Side-chain swaps in a minibinder against a DNA polymerase III delta N-terminal domain-containing protein

Target sequence: MTNFLFHGEDQVGSRQFLIEQLDLARKSSQEIRSLDGSKLTARDLESTLATTNLFASETIVIENLFSRLKSKDKESCLKLIYAYSGPKQLCLWEPKEIAKTPLAKLNSSWKITLAKLPTQLFTFLDSLYPGNLSRALTLFHQLLSSFLCSRAS

Starting binder sequence: MSLEEIIEVILEEFIKFFKKYSKGDKSSYDFFSDMFKQIEKQAEKRNPELSKLFKESLKEFKKFAKNQ

In silico complex, binder last:
Amino acid sequence: MTNFLFHGEDQVGSRQFLIEQLDLARKSSQEIRSLDGSKLTARDLESTLATTNLFASETIVIENLFSRLKSKDKESCLKLIYAYSGPKQLCLWEPKEIAKTPLAKLNSSWKITLAKLPTQLFTFLDSLYPGNLSRALTLFHQLLSSFLCSRAS
Amino acid sequence: MSLEEIIEVILEEFIKFFKKYSKGDKSSYDFFSDMFKQIEKQAEKRNPELSKLFKESLKEFKKFAKNQ
């Protein structure tokens, strides 16, 4: 069983990676359950991970867990995640890039995907000054094309 | 052409892009809205004038897309 973590500053890209994984889970007849990791208690997480669904396999989506404010609940939830070896597939989504140190504690069942902002975005923004319409438009179309390629993959 | 006028043309091009690739559903609206929001967010890190112009453009895009 492979667990997934999608993170990075390209939230459009990381969201698309998550959507693609969830589409695969639905094609495999899995139920999708979403948890708000910013408010999650260790008790609720432990119960969710341990509860058996007799009718369907489950994929559990947890958002904002690594990114939430420091707290005992955050620490306890992360300990559960680091130790997790159960039958449910976990998909974590984070709104920003997570440092390597906390990610390194994840075991080999995790596939970690970093969504970097496309370089075309910065090139486009740098082209925005008076008198530069033609270049700005060319770069904007290149940027839009990069977003479409991200969605299609 | 002024920076403001350039951003107005950028918005017009984005609306054309939205019209071409949107399926007219909430998923498409959210995708295109999030895409433009991401551009505005990175513009904010550049300077306040760009941030202001893109925020106004995002507001205009959302008004247009809501009426589709």

The target is a DNA polymerase III delta N-terminal domain-containing protein from an unclassified member of the Microgenomates group. The site is mostly helical and hydrophobic, built around target Leu121, Phe124, Leu128, Phe140, Leu144 and Phe147, with polar residues such as Asp10, Asp126, His141 and Arg151 alongside. The 68-residue binder meets it mainly through the first two of its three helices.

Nothing here is measured: the structures are computed, and each swap's effect is inferred from how a model rates the predicted interface. Each design is made from, and compared with, the best one so far, called the template.

The first design, p.Gln38Phe, replaces a helix 2 glutamine that hydrogen-bonds to target Asp10 and the Gln11 backbone and rests against Val12 and Leu117. The predicted effect is negative. The ring keeps the nonpolar contacts and reaches target Phe147, but the hydrogen bonds go, and binder Phe31 loses target Val12 and Gln16. A bulky, rigid ring may disturb the packing around it.

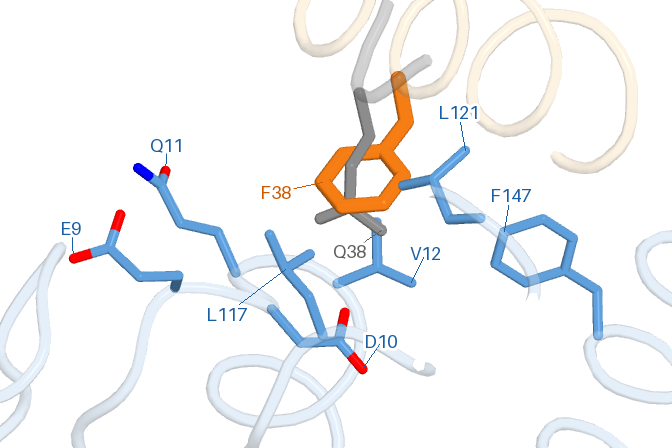
The p.Gln38Phe swap, old side chain in gray and new in orange, with target Asp10, Gln11, Val12, Leu117 and Phe147 in blue. Only one of the repeated predictions is pictured each time, with dashes for its possible hydrogen bonds; the discussion ignores those that don't recur across predictions.

In helix 1, p.Phe14Trp enlarges a ring that lies on target Phe140 and Leu144. Predicted affinity is essentially unchanged, so the swap is not kept. Tryptophan holds those partners and adds target Phe147, while binder Ile39 parts from target Leu143 and binder Phe31 from target Gln16. The gain and losses may cancel.

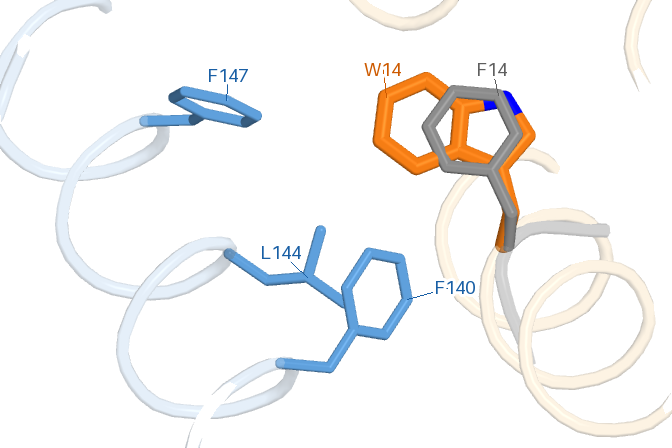
The p.Phe14Trp swap beside target Phe140, Leu144 and Phe147.

With p.Arg46Glu, the charge is reversed at a helix 2 position that forms a salt bridge with target Asp126. This is expected to reduce affinity. Glutamate puts one negative charge beside another, and trading attraction for repulsion probably outweighs the new packing of binder Gln42 and Phe54 on target Leu125.

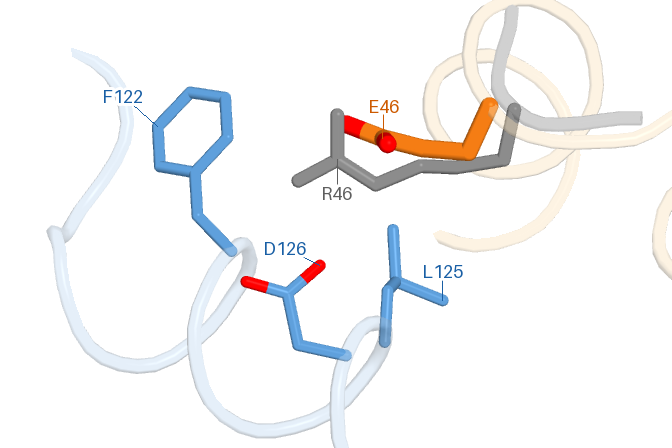
The p.Arg46Glu swap with target Phe122, Leu125 and Asp126.

Binder Tyr21, in helix 1, leans on target Leu148, and p.Tyr21Val makes it much smaller. The effect is predicted to be negative. Valine still touches target Leu148, so the contacts offer little explanation; perhaps it covers less surface or, being beta-branched, suits the helix less well.

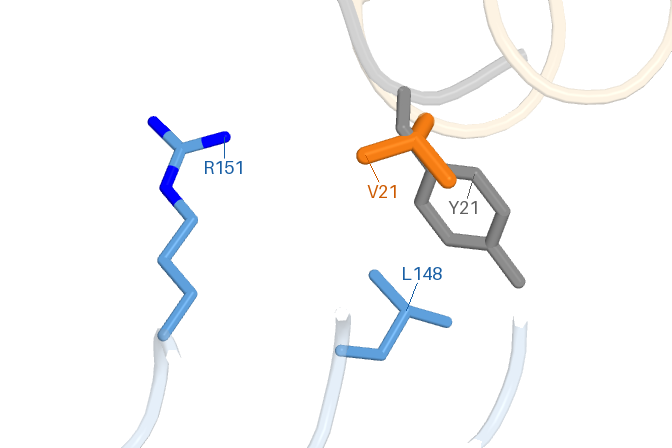
The p.Tyr21Val swap near target Leu148 and Arg151.

The swap p.Phe31Asp puts an acid in place of a helix 2 ring that sits against target Val12, Gln16 and Arg151. Affinity is expected to fall. Aspartate finds no lasting partner, and binder Gln38 loses its hydrogen bond to the target Gln11 backbone. A short, charged side chain apparently cannot stand in for the ring's broad surface, even with an arginine nearby.

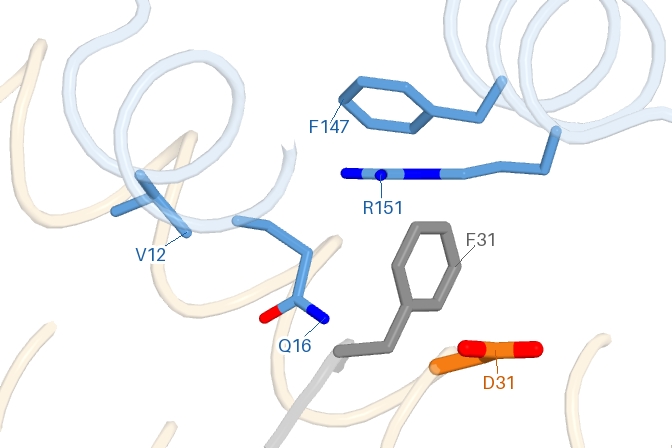
The p.Phe31Asp swap among target Val12, Gln16, Phe147 and Arg151.

Back in helix 1, p.Glu13Asp shortens a residue that lies along target Leu137 and Phe140 and hydrogen-bonds to His141. The predicted effect is neutral. Aspartate preserves these interactions and also packs against the target histidine, which suggests that the shorter reach is enough.

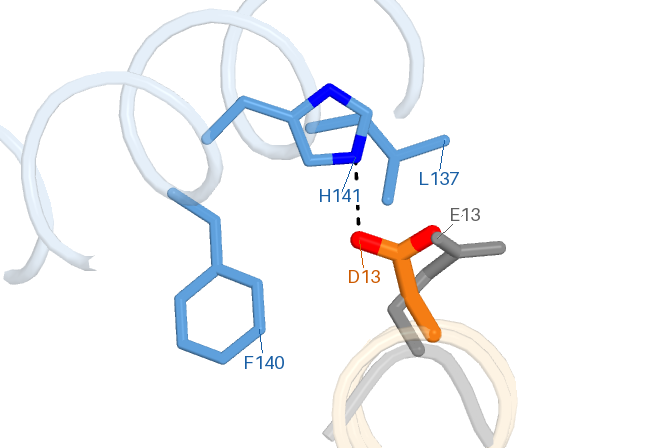
The p.Glu13Asp swap with target Leu137, Phe140 and His141.

At the same position, p.Glu13Gln removes the charge from the glutamate that bonds to target His141. Little change in affinity is expected. Glutamine lets go of target Leu137 but retains Phe140 and the bond to His141. Since either acid or the amide serves, a negative charge seems unnecessary here.

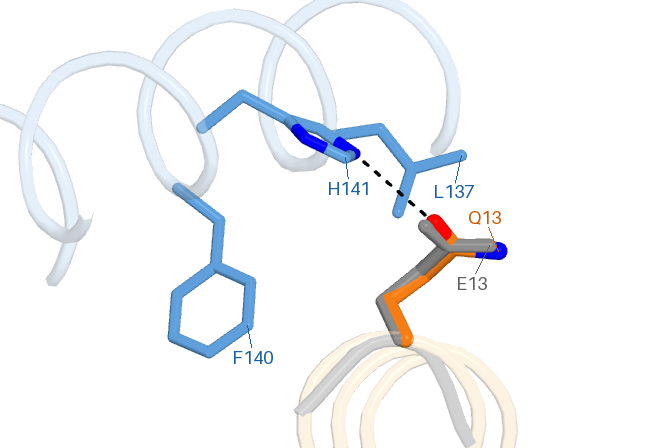
The p.Glu13Gln swap with target Leu137, Phe140 and His141.

The design p.Val9Leu lengthens a helix 1 side chain that touches target Leu133 and Leu137. It is predicted to be on a par with the template. Leucine meets only target Leu133, while binder Ile10 takes up Leu137, so the hydrophobic cover appears simply to be shared out differently.

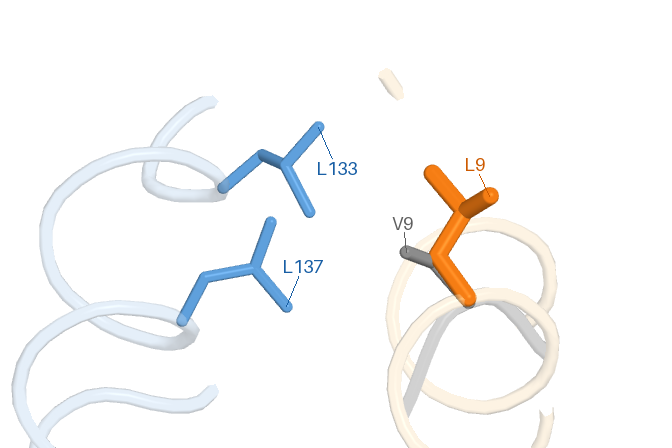
The p.Val9Leu swap next to target Leu133 and Leu137.

Near the start of helix 1, p.Leu3Met alters a residue resting on target Leu128 and Pro130. No appreciable effect is predicted. Methionine stays on target Leu128 and exchanges Pro130 for Tyr129, plausibly an even trade along this loop.

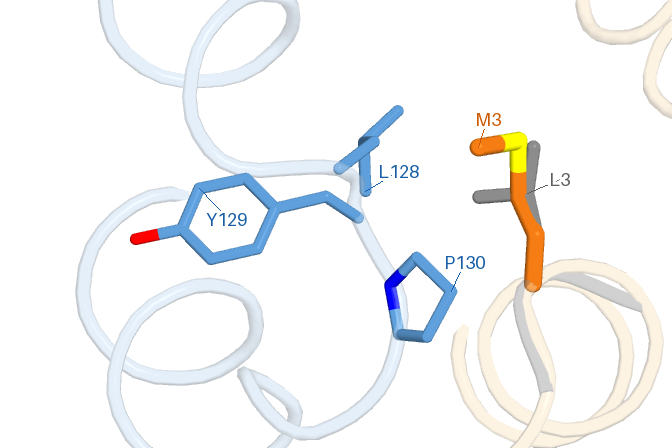
The p.Leu3Met swap by target Leu128, Tyr129 and Pro130.

In helix 3, p.Phe54Ala removes a ring that contacts target Phe124 and Leu128. The swap is expected to reduce affinity. Alanine reaches neither residue, and new contacts elsewhere, including a hydrogen bond from binder Ser27 to target Arg151, do not compensate. The likely cost is a gap in the hydrophobic packing.

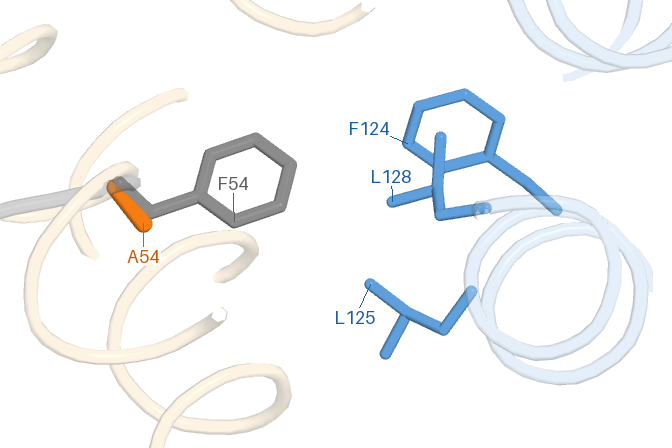
The p.Phe54Ala swap with target Phe124, Leu125 and Leu128.

The design p.Phe31His places a smaller, polar ring where phenylalanine meets target Val12, Gln16 and Arg151. The predicted effect is strongly negative. The binder can no longer be placed reliably on the target, so no new contacts can be described. As with aspartate, polarity may be unwelcome here, though why histidine fares so much worse is unexplained.

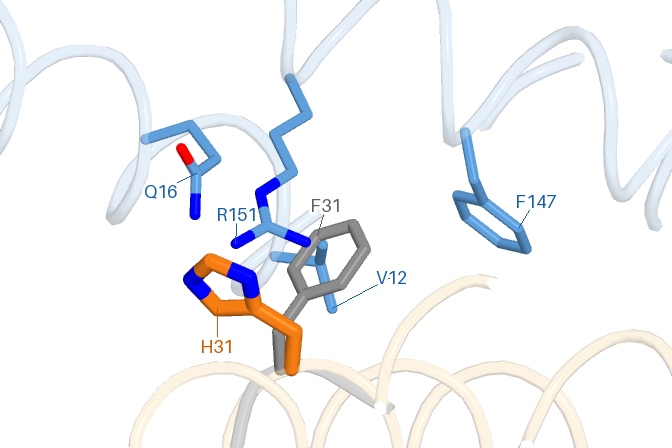
The p.Phe31His variant laid onto the template's pose, with target Val12, Gln16, Phe147 and Arg151.

Binder Phe17 in helix 1 covers target Leu144 and Leu148, and p.Phe17Met trades its ring for a flexible chain. Expected affinity stays about level. Methionine keeps only target Leu144, but binder Ser27 bonds to target Arg151 and binder Phe31 gains target Phe147, which may make up the difference.

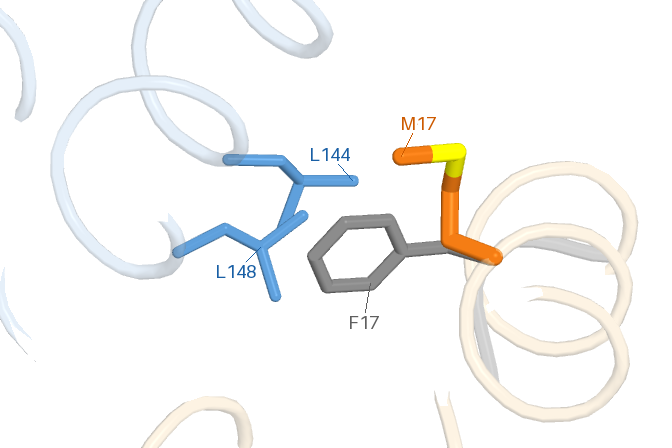
The p.Phe17Met swap beside target Leu144 and Leu148.

With p.Leu50Gly, helix 3 gives up a side chain that touches target Leu128. The effect is predicted to be neutral. Glycine has no persistent contact, and binder Ile7 also leaves target Leu128, but binder Asn47 now hydrogen-bonds to the target backbone at Leu125 and Leu128. Those bonds may offset the lost packing. The template is still the starting sequence.

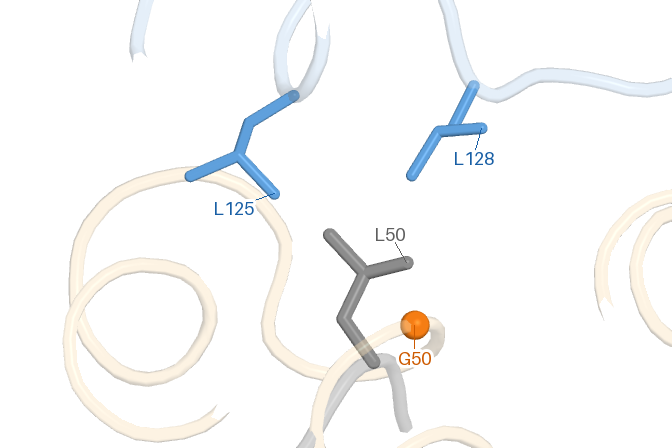
The p.Leu50Gly swap near target Leu125 and Leu128.

In p.Leu3Phe, a ring replaces the helix 1 leucine that lies against target Leu128 and Pro130. Affinity is expected to be much the same. Phenylalanine keeps both partners and adds target Tyr129, while binder Ile6 slips off target Pro130. With leucine, methionine and phenylalanine all faring alike, this position seems to accept hydrophobic side chains of several shapes.

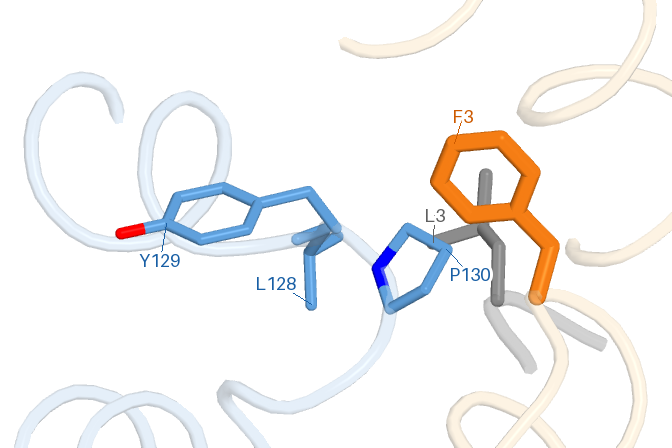
The p.Leu3Phe swap with target Leu128, Tyr129 and Pro130.

The swap p.Gln38Leu returns to the glutamine that bonds to target Asp10 and the Gln11 backbone and touches Val12 and Leu117. It is expected to enhance affinity, and this design becomes the template. Leucine gives up the hydrogen bonds and nestles against target Asp10, Val12, Leu117 and Phe147. Phenylalanine also loses those bonds and reaches target Phe147, so the difference is probably fit: leucine occupies this largely nonpolar spot without costing binder Phe31 any contacts.

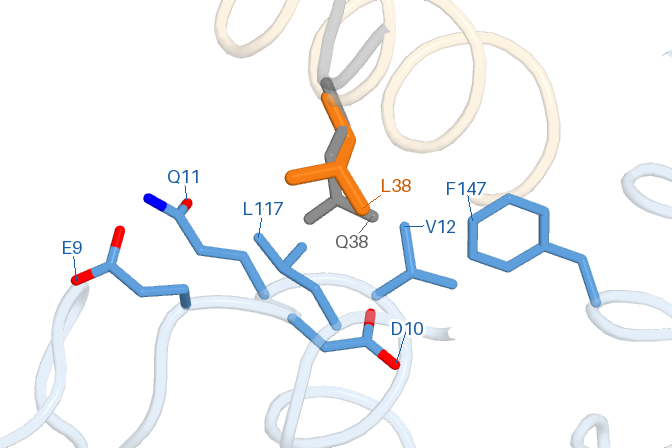
The p.Gln38Leu swap among target Asp10, Gln11, Val12, Leu117 and Phe147.

One turn further along helix 2, p.Gln42Tyr changes a glutamine that rests on target Leu117 and Leu121. The predicted effect is neutral, and the swap is not carried forward. Tyrosine retains both contacts, adds target Phe122 and hydrogen-bonds to target Glu9. Why these additions bring no gain is not evident from the contacts.

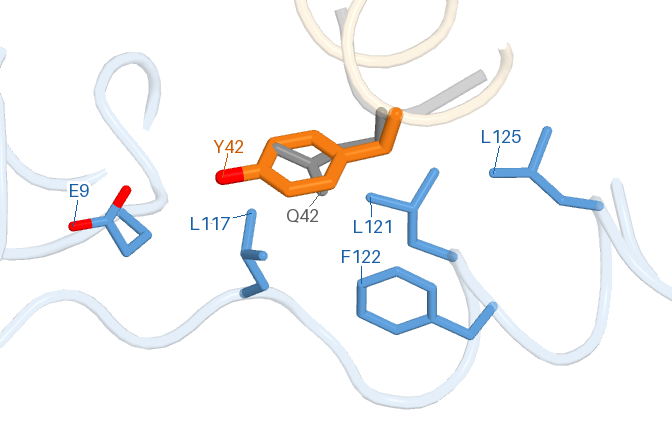
The p.Gln42Tyr swap with target Glu9, Leu117, Leu121 and Phe122.

Also in helix 2, p.Phe36Trp enlarges a ring that has no lasting contact with the target. The predicted effect is positive, making p.Phe36Trp + p.Gln38Leu the template. Tryptophan itself only grazes target Phe140. Elsewhere, binder Ile10 gains target Leu137, the backbone of binder Tyr21 hydrogen-bonds to target Arg151, and binder Arg46 meets target Phe122. The benefit may therefore be indirect, with the larger ring adjusting how the binder's helices sit on the site.

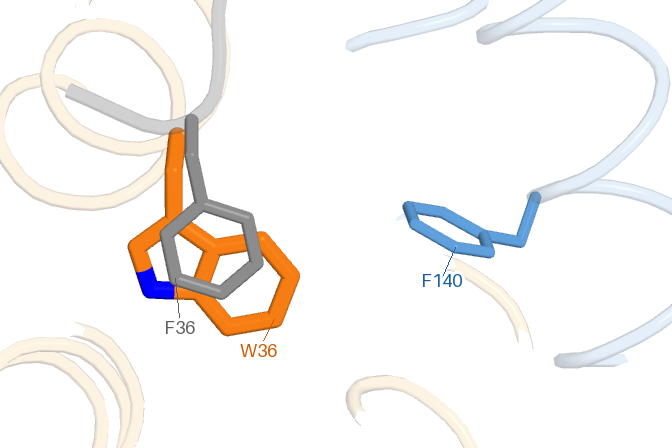
The p.Phe36Trp swap near target Phe140.

On this template, p.Gln42Tyr again replaces the glutamine lying against target Leu117 and Leu121. It is expected to reduce affinity. Tyrosine makes the same contacts as before, including the bond to target Glu9, but the backbone of binder Tyr21 loses its bond to target Arg151. The earlier template has no such bond to lose, which may be why one swap gives two different outcomes.

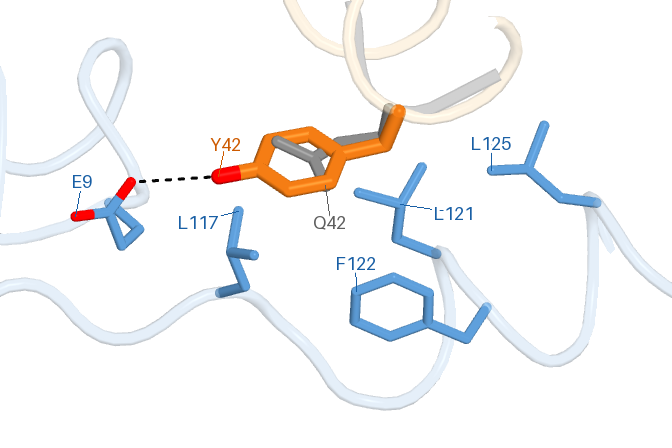
The p.Gln42Tyr swap on the Trp36 template, with target Glu9, Leu117, Leu121 and Phe122.

The design p.Phe31Tyr adds a hydroxyl to the helix 2 ring, which in the current template touches target Val12, Gln16, Phe147, Leu148 and Arg151. Its predicted effect is negative. Tyrosine hydrogen-bonds to the target Phe147 backbone but no longer packs against Phe147 or Leu148, and binder Tyr21 and Ser28 both lose their bonds to target Arg151. Taken with aspartate and histidine, this suggests that the spot suits a wholly nonpolar ring.

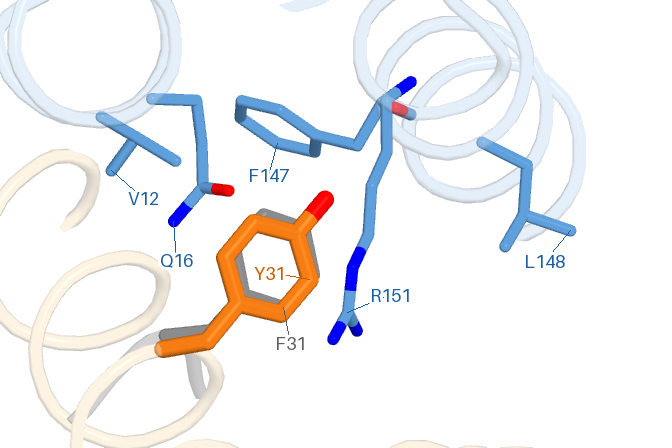
The p.Phe31Tyr swap among target Val12, Gln16, Phe147, Leu148 and Arg151.

The best design overall is p.Phe36Trp + p.Gln38Leu, and the two swaps together are expected to enhance affinity greatly over the starting binder.

Final binder sequence: MSLEEIIEVILEEFIKFFKKYSKGDKSSYDFFSDMWKLIEKQAEKRNPELSKLFKESLKEFKKFAKNQ

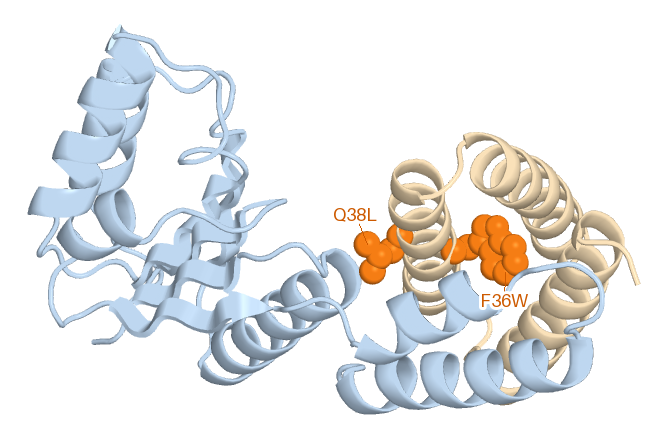
The whole final complex, with the target in pale blue, the binder in pale orange and binder Trp36 and Leu38 as orange spheres.

Against this target, the predictions favor a broad hydrophobic binder face with a few polar anchors. In helix 2 they favor phenylalanine at 31, leucine at 38 against target Val12, Leu117 and Phe147, tryptophan at 36 on the fringe of the interface, and arginine at 46 opposite target Asp126. Large rings are also preferred to the small side chains tried at binder position 21, over target Leu148, and at 54, over target Phe124 and Leu128.

There is more latitude elsewhere. Binder positions 3, 9, 14 and 17 accept the other hydrophobic side chains tried, 13 takes an acid or an amide that can hydrogen-bond to target His141, and 50 tolerates even glycine. The predictions weigh against a polar or charged residue at binder position 31, histidine above all, and against an acid at 46, phenylalanine at 38, shrinking 21 or 54, and tyrosine at 42 once Trp36 is in place.